# Reading an antibody interface on a DUF6879 domain-containing protein

What stands out on this target's surface? A phenylalanine on a helix, offering a broad, greasy aromatic face among polar and charged neighbors. The target is a DUF6879 domain-containing protein from Actinomycetes, and the binder is an antibody Fv with a heavy chain (HC) and a light chain (LC). All structures and outcomes here are computed; no assay has measured any of them.

Target sequence: MEPISEEQRDSYFTAYRREALHLETRDIYSTDIERSRFQTWLRGEALDPTAEAEWWRPWFEMMAVNRAAGKTLRRLRVVSEPVTKYIYFEWLDAFNLVQSGEDVRWLPRRRASRLLLPGNDFWMFDSEILTFTHFDGDGHVLDHELTTDPAIVRQCEAAFEAAWDVATPHHEYEPPQA

Starting design: VH: EVQLVESGGGLIQPGGSLRLSCVVSGFTLSLYPMSWIRQAPGKGLEWVSVIVGSSLIYYADSVKGRFTISRDSSQNTLYLQMNSLRAEDTAVYYCARIYYGDAAWGQGTLVTVSS VL: DIQMTQSPSPLSASVGDRVTITCQASQDIFTQLNWYQQKPGKAPKLLIHDASSLQAGVPSRFSGSGSGTDFTFTISSLQPEDIATYYCQQDLQFPATFGGGTKVEIK

Co-folded model of the target and the binder:
Amino acid sequence: MEPISEEQRDSYFTAYRREALHLETRDIYSTDIERSRFQTWLRGEALDPTAEAEWWRPWFEMMAVNRAAGKTLRRLRVVSEPVTKYIYFEWLDAFNLVQSGEDVRWLPRRRASRLLLPGNDFWMFDSEILTFTHFDGDGHVLDHELTTDPAIVRQCEAAFEAAWDVATPHHEYEPPQA
Amino acid sequence: EVQLVESGGGLIQPGGSLRLSCVVSGFTLSLYPMSWIRQAPGKGLEWVSVIVGSSLIYYADSVKGRFTISRDSSQNTLYLQMNSLRAEDTAVYYCARIYYGDAAWGQGTLVTVSS
Amino acid sequence: DIQMTQSPSPLSASVGDRVTITCQASQDIFTQLNWYQQKPGKAPKLLIHDASSLQAGVPSRFSGSGSGTDFTFTISSLQPEDIATYYCQQDLQFPATFGGGTKVEIK
């Protein structure tokens, strides 16, 4: 596997030709911007609709181009139930991901015992390019790596599809809270 | 089949209060953003409020502080509590599920605020 | 809030005419724009979502185009049953604001 920068990884979000797959397996992902939006919501304060539109603009713009080109994106979230307030906020955010054209499904971790999932979150593009994201124990991004090794790509794609088949579509999943 | 049925409209004096209900069937209410939209006689459509999940709530500036959106998921019912009503609140009130490529509307309930 | 400006309002046309309604957003909304038809005494009916995607069962004489801030709704050949008020609506951000409406009448 080869190290890649986040900029190099992100270039695939527009360069892929057919299909993107995203596996997310953590209950915590830390970023300054997401934490700020989360902290406002957590305090019970209303999010500013104008600021929210600006936050989502880059993603919606990219997805509009991808959809016009016939490209698809499937997102699978593996979560521990009852969910944390952070995962509940991510579930609220997922209404916008679906609005952008993603197909989003949720998999409670207790239903994943029979599945062989990769240890790390990944993006896969066109069944060819597989990128992993490495996190520290607190959920901060450390680095990324890329592989095109067909054996690893096939193994991760098979794992994704097996989990996808048993995962719950976004509009059928109501996250249980503590 | 998706259905939304509003009720609770009527004639009320200025300063009064009224609670609208919207009973839904054919879908699980808590899994969709749900809106109240109103239309004054002879006028256009005006968004009033939306609720997303259990806790993400927005109001139009014209109703903020006077109207409260809520729901009871066990009864598949959306509510709009309207307090301190004014003549300009006179409208047909619709509940709606408007979300990505789909829209479902109730038939509306008329609220008239008049002396 | 995103302001939506519709024109013309109102509009008179003859049966068979091409009818064009425009909608302008106060800021970039990409393709996040819907078109509704409302007949008197009825709830609005969604005709077009995502600027140009026709809803199932909507006649092909209806079309939409545009992106960014400028959008167009077209009836290629006006029919008597198309007498209604038409609204654009952005759904990029809450509140999901509407245009002022265009009442289409037969001459």

Numbering runs sequentially along each chain, not by an antibody scheme. The phenylalanine is target Phe95. In the starting model, HC Pro33, Val52 and Tyr99 all touch it. HC Leu31 and Tyr32 reach the target loop around His171, while LC Asp50 forms a salt bridge with target Arg67.

Each candidate below is compared with the working design, meaning the best design so far. A candidate predicted to be better becomes the new working design; otherwise the working design stays as it is.

## Around Phe95: CDR-H2 and CDR-H3

Evaluate HC Val52→Ile: better binder, worse binder, or equivalent?

Prediction: Better binder, by a large margin. Val52, in CDR-H2, rests against target Phe95, and Ile52 does the same. Elsewhere, LC Gln27 gains a hydrogen bond to target Arg57. A likely reason is size: isoleucine offers more nonpolar surface to an aromatic ring. Ile52 is carried forward.

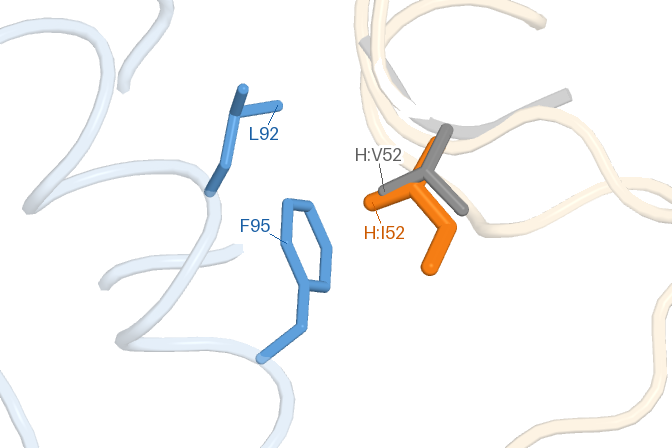
HC Val52→Ile beside target Leu92 and Phe95, with the old side chain in gray, the new one in orange and target residues in blue. Each close-up shows one of several predicted models, with close polar atoms joined by dashes; some don't hold up in repeat predictions, and the text doesn't count them.

Does the candidate pairing HC Tyr99→Met with LC Gln93→Phe lose or gain affinity relative to the working design?

Prediction: It loses affinity, and the expected loss is large. Tyr99, in CDR-H3, touches target Phe95, Val98 and His171 and hydrogen-bonds to the backbone of Phe95. Met99 keeps only His171. In CDR-L3, Phe93 still meets target Ala53 and adds Trp56 and Arg57. The lost hydrogen bond may matter, since methionine has no hydroxyl, but the two replacements cannot be separated here.

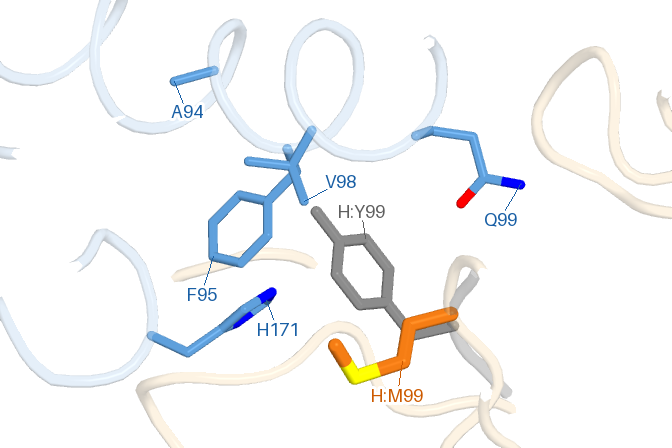
HC Tyr99→Met, with target Ala94, Phe95, Val98, Gln99 and His171.

Would HC Tyr99→Glu hurt the binder's grip on the target?

Prediction: Yes, it would weaken binding severely. Tyr99 starts with the same contacts to Phe95, Val98 and His171. For Glu99 the model settles on no trustworthy placement, so its new contacts cannot be read. The plausible problem is polarity: a charged carboxylate is a poor substitute for an aromatic ring beside Phe95 and Val98.

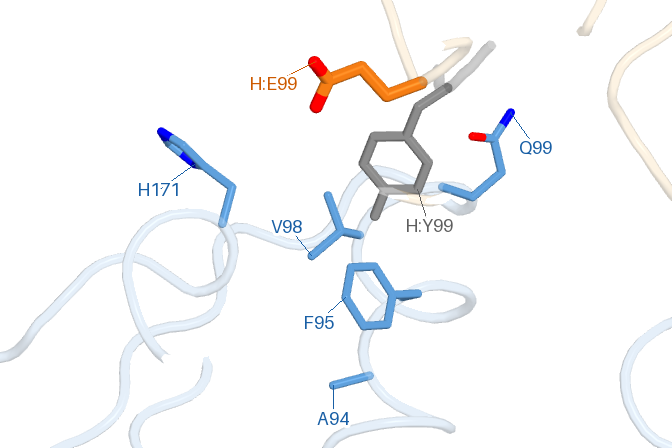
HC Tyr99→Glu, with target Ala94, Phe95, Val98, Gln99 and His171.

## Around Arg57 and Arg67: CDR-L1

Is LC Asp28→Ile expected to increase the affinity of the binder for the target?

Prediction: No; a decrease is expected. Asp28, in CDR-L1, hydrogen-bonds through its backbone to target Arg57, and Ile28 keeps that bond. The listed contacts therefore do not explain the result. One inference is that removing a negative charge near a positively charged arginine costs some attraction.

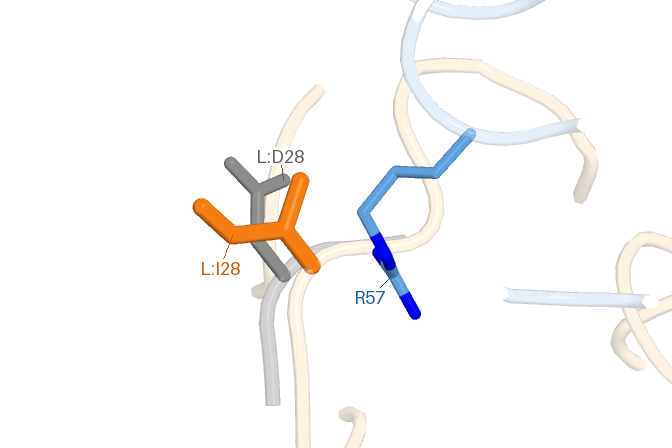
LC Asp28→Ile beside target Arg57.

Evaluate HC Tyr99→Met together with LC Thr31→Asp: better binder, worse binder, or equivalent?

Prediction: Worse binder. Met99 holds on to target Phe95 and His171 but loses Val98 and the hydrogen bond to the backbone of Phe95. In CDR-L1, Thr31 has only slight contact with target Arg67, whereas Asp31 forms a salt bridge with it and touches Ala64. LC Gln27 loses its hydrogen bond to Arg57. The new salt bridge apparently does not cover these losses, though the pair leaves each replacement's share unknown.

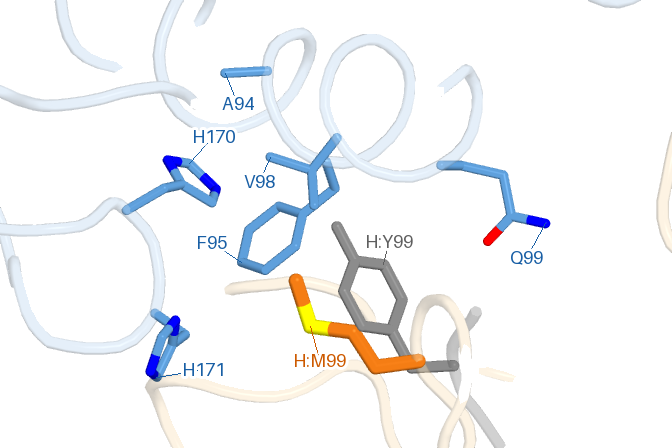
HC Tyr99→Met, with target Ala94, Phe95, Val98, Gln99, His170 and His171.

Does combining HC Ile52→Val with HC Tyr99→Met lose or gain affinity relative to the working design?

Prediction: It loses affinity, again by a wide margin. Ile52 and Tyr99 both touch target Phe95 in the working design. Neither Val52 nor Met99 is placed reliably in the candidate. Both replacements change side chains that meet the same aromatic residue, so a weakened nonpolar contact is a reasonable guess, but the blame cannot be divided.

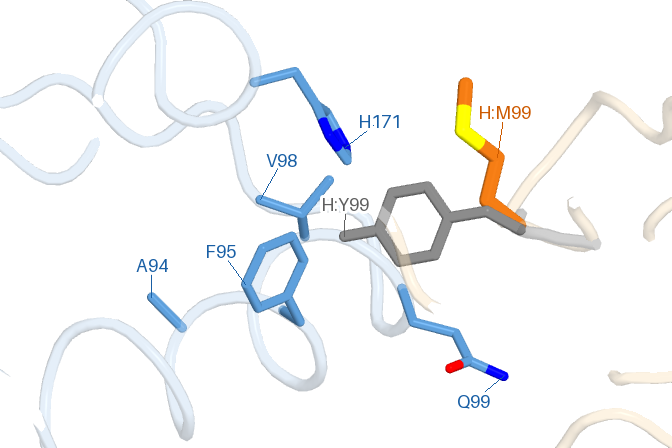
HC Tyr99→Met, with target Ala94, Phe95, Val98, Gln99 and His171.

Would HC Ile52→Val combined with LC Gln32→Lys hurt the binder's grip on the target?

Prediction: Yes, binding would weaken. Val52 still touches target Phe95. In CDR-L1, Gln32 lies near target Phe60, Arg67 and Gln99 with only light contact. Lys32 gains a hydrogen bond to the backbone of Gln99 but brings its positive charge close to Arg67, and LC Asp28 loses its backbone hydrogen bond to Arg57. Repulsion between like charges probably contributes, although Val52 may share the cost.

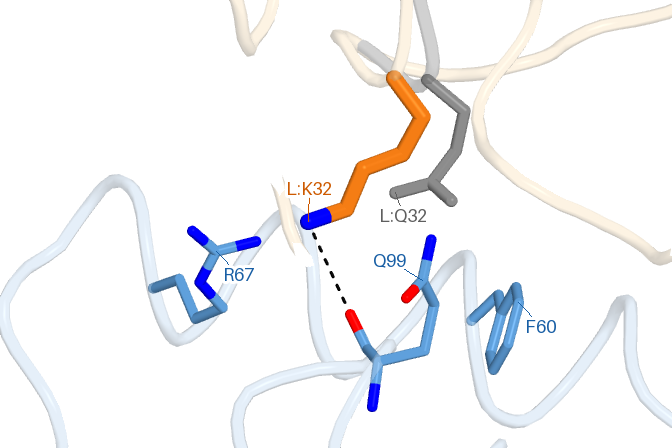
LC Gln32→Lys, with target Phe60, Arg67 and Gln99.

## From Pro49 to Gln99: CDR-H2 and CDR-H3

Is HC Tyr58→Arg expected to increase the affinity of the binder for the target?

Prediction: No; a large decrease is expected. Tyr58, in CDR-H2, lies against target Pro49. Arg58 has no dependable position in the model, so what it touches is unknown. A fair inference is that an aromatic ring suits a nonpolar proline better than a charged side chain does.

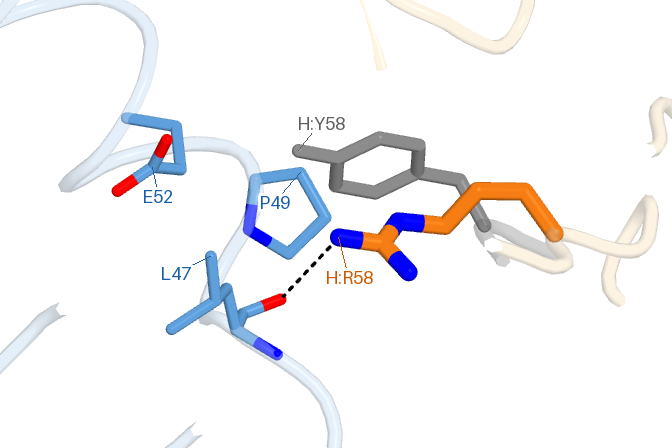
HC Tyr58→Arg, with target Leu47, Pro49 and Glu52.

Evaluate HC Tyr100→Phe: better binder, worse binder, or equivalent?

Prediction: Better binder. Tyr100, in CDR-H3, touches target Gln99 and hydrogen-bonds to it through its backbone. Phe100 keeps both interactions and adds contact with Arg67 and Gly101. Around it, HC Leu31 reaches target Trp91 and LC Gln32 hydrogen-bonds to Arg67. There are costs too: HC Tyr99 leaves Phe95 and Val98, and LC Asp28 comes near like-charged Glu61. The wider contact of the aromatic ring may outweigh them. Phe100 joins Ile52 in the working design.

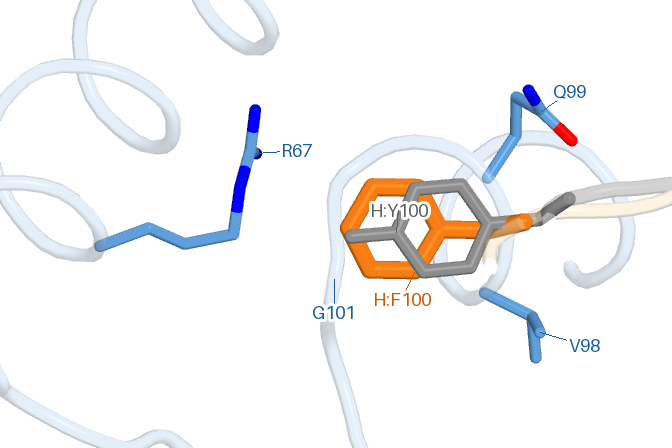
HC Tyr100→Phe, with target Arg67, Val98, Gln99 and Gly101.

## From Ala53 across to His171: CDR-L3, CDR-H2, CDR-H3 and CDR-L1

Does LC Gln93→Phe, on its own, lose or gain affinity relative to the working design?

Prediction: It loses affinity, with a large drop expected. Gln93, in CDR-L3, touches target Ala53. Phe93 touches Ala53, Trp56 and Arg57, so the contact list grows while the predicted binding falls. Contacts alone do not account for this; the bulk of phenylalanine may be poorly tolerated here.

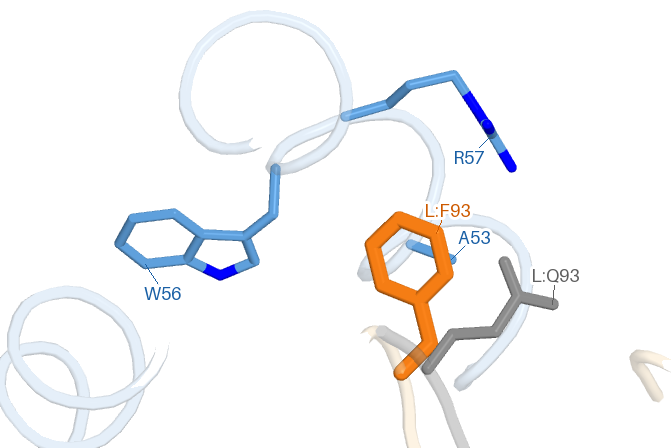
LC Gln93→Phe, with target Ala53, Trp56 and Arg57.

Would HC Ile52→Val, made alone, hurt the binder's grip on the target?

Prediction: Yes, and the predicted weakening is large. Ile52 touches target Phe95; Val52 has no reliable placement in this candidate. The smaller valine has less nonpolar surface to offer, which may explain the loss and agrees with the gain predicted when isoleucine first replaced valine.

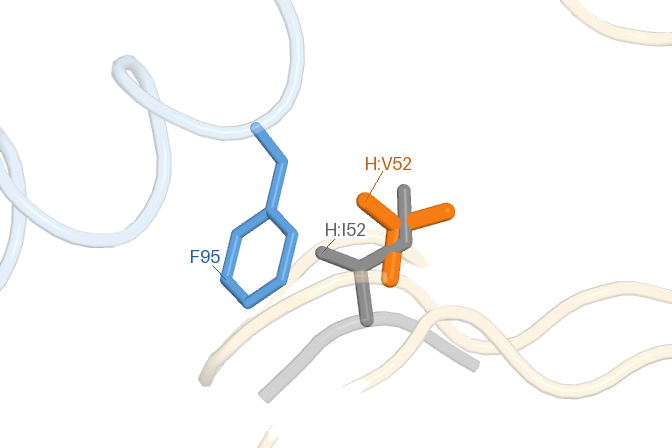
HC Ile52→Val beside target Phe95, with the variant laid onto the earlier design's pose.

Is HC Tyr99→Ser expected to increase the affinity of the binder for the target?

Prediction: No; a steep decrease is expected. In the present working design, Tyr99 touches target His171 but no longer Phe95. Ser99 cannot be placed with confidence. Serine keeps a hydroxyl but loses the aromatic ring, so the ring itself is probably what matters beside His171.

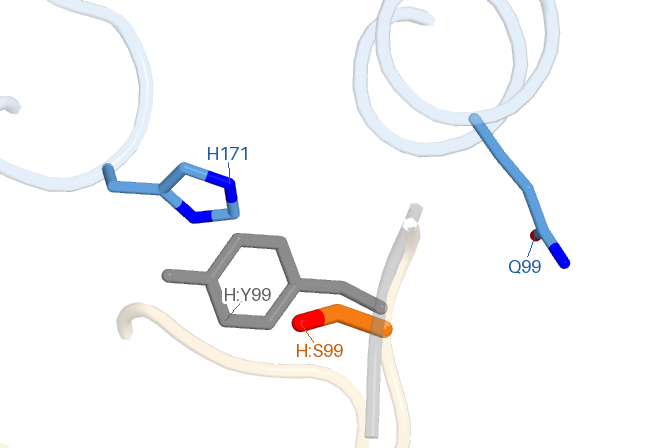
HC Tyr99→Ser, with target Gln99 and His171.

Evaluate LC Thr31→Asp as a single replacement: better binder, worse binder, or equivalent?

Prediction: Worse binder, by a large margin. Thr31 now hydrogen-bonds to target Arg67. Asp31 might look attractive beside a positive charge, but the model gives it no trustworthy position. LC Asp50 already pairs with Arg67, so a second acid may add little; that is an inference, and the contacts do not settle it.

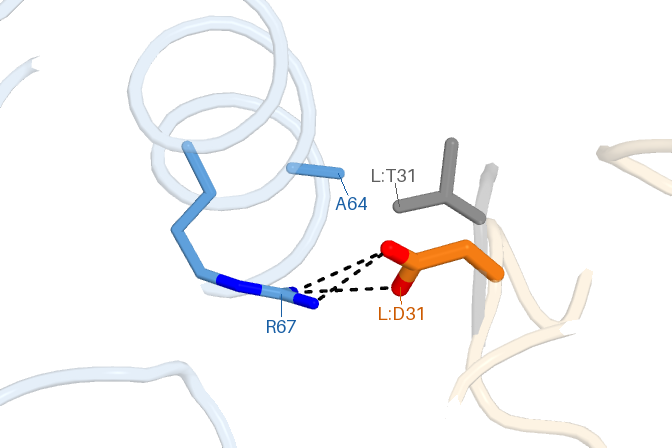
LC Thr31→Asp, with target Ala64 and Arg67.

## The loop from His171 to Glu174: CDR-H1 and CDR-H3

Does HC Leu31→Ala lose or gain affinity relative to the working design?

Prediction: It loses affinity, and heavily. Leu31, in CDR-H1, touches target Trp91, His171, Glu172 and Glu174. The contacts of Ala31 cannot be read reliably. Alanine is much smaller, so it probably cannot span the same surface.

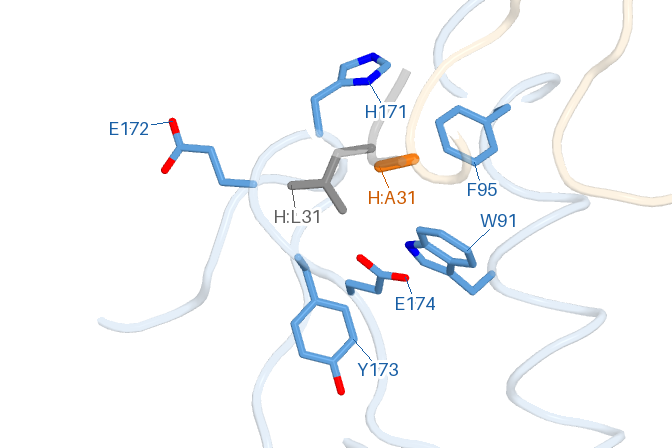
HC Leu31→Ala, with target Trp91, Phe95, His171, Glu172, Tyr173 and Glu174.

Would HC Leu31→Pro together with HC Leu56→Tyr hurt the binder's grip on the target?

Prediction: Yes, it would weaken binding greatly. Leu31 has the broad contacts just described, and Leu56, in CDR-H2, touches target Leu92. Neither new side chain is placed dependably. Proline has less nonpolar reach than leucine, which may hurt at position 31, but the effect of Tyr56 remains unresolved.

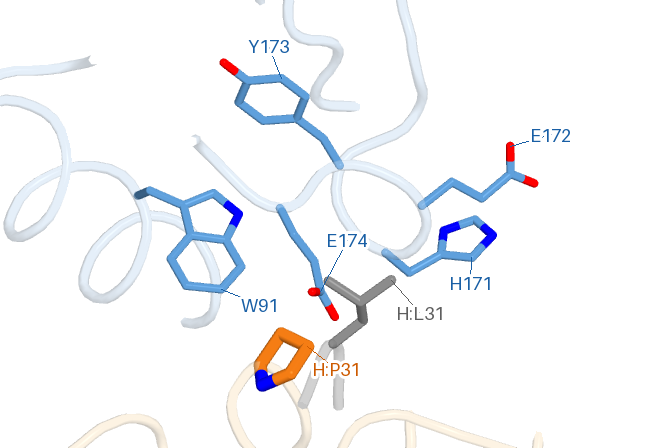
HC Leu31→Pro, with target Trp91, His171, Glu172, Tyr173 and Glu174.

Is HC Tyr99→Asn expected to increase the affinity of the binder for the target?

Prediction: No; a large decrease is expected. Tyr99 touches target His171, and Asn99 has no reliable placement. Asparagine is polar and lacks an aromatic ring, so the likely loss resembles that of serine.

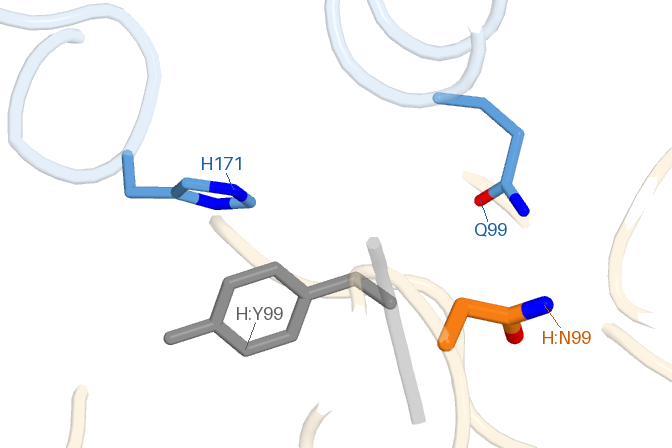
HC Tyr99→Asn, with target Gln99 and His171.

## Gln99 and Arg67: CDR-H3 with CDR-L3

Evaluate HC Phe100→Tyr together with LC Asp91→Thr: better binder, worse binder, or equivalent?

Prediction: Better binder. Tyr100 gains a hydrogen bond to target Arg67 and keeps its contact and backbone hydrogen bond to Gln99, while the contact with Gly101 goes. In CDR-L3, Asp91 bonds to Gln99 through both backbone and side chain; Thr91 keeps a side-chain hydrogen bond. LC Gln32 exchanges its bond to Arg67 for one to Gln99, and HC Leu31 leaves Trp91. Polar, uncharged groups plausibly suit Gln99, but neither replacement can claim the gain alone. Both are carried forward.

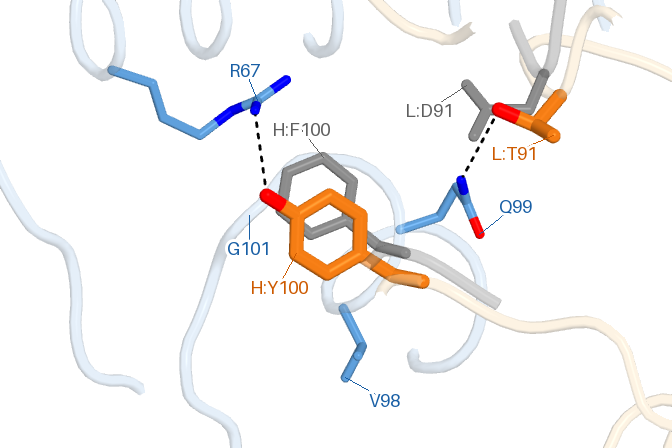
HC Phe100→Tyr and LC Asp91→Thr, with target Arg67, Val98, Gln99 and Gly101.

## The final design

This last candidate is the overall best, predicted to bind far better than the starting design. It differs from the start by HC Val52→Ile and LC Asp91→Thr; HC position 100 is tyrosine once more.

Final design: VH: EVQLVESGGGLIQPGGSLRLSCVVSGFTLSLYPMSWIRQAPGKGLEWVSVIIGSSLIYYADSVKGRFTISRDSSQNTLYLQMNSLRAEDTAVYYCARIYYGDAAWGQGTLVTVSS VL: DIQMTQSPSPLSASVGDRVTITCQASQDIFTQLNWYQQKPGKAPKLLIHDASSLQAGVPSRFSGSGSGTDFTFTISSLQPEDIATYYCQQTLQFPATFGGGTKVEIK

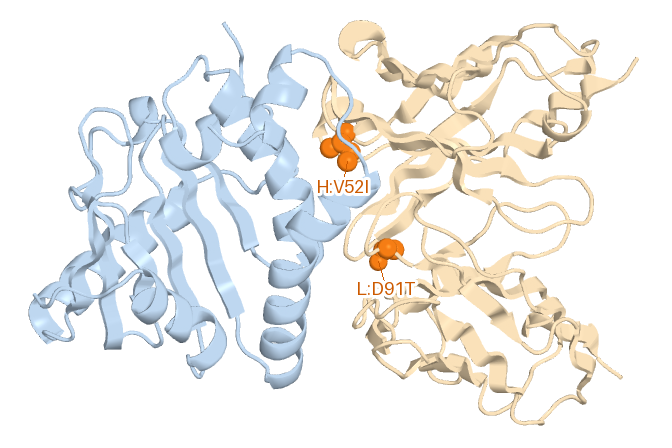
The whole final complex, with the target in pale blue, the binder in pale orange and the side chains that differ from the start as orange spheres.

## What this target wants from a binder

What do the predictions favor? Against target Phe95, they favor isoleucine at HC 52; valine is predicted to be far weaker when tested alone. At HC 99 they favor tyrosine, which meets His171 in the final model. Glutamate, serine and asparagine each fail there in the predictions, while methionine appears only alongside other replacements, so its own cost is uncertain.

Around the His171 loop, HC 31 favors leucine over the smaller alanine; proline looks poor too, but was only tried with a second change. At HC 58, tyrosine suits Pro49 better than arginine does.

Near Gln99 and Arg67, HC 100 favors an aromatic side chain. Phenylalanine is predicted to beat tyrosine when LC 91 is aspartate, yet tyrosine returns with threonine at LC 91, so the better choice may depend on its partner. The value of Thr91 alone is unknown.

On the light chain, the predictions favor aspartate at 28 over isoleucine, threonine at 31 over aspartate, and glutamine at 93 over bulky phenylalanine. Glutamine at 32 looks safer than lysine, whose positive charge approaches Arg67, though that comparison also included a change at HC 52. LC Asp50 keeps its salt bridge with Arg67 in the final model, but no replacement tests it.

What should a designer avoid? Trimming the nonpolar side chains at HC 31 and 52, replacing the tyrosine at HC 99 with small or charged groups, and trusting an added contact or salt bridge by itself: Phe93 and Asp31 both show such gains in a model while predicted binding falls.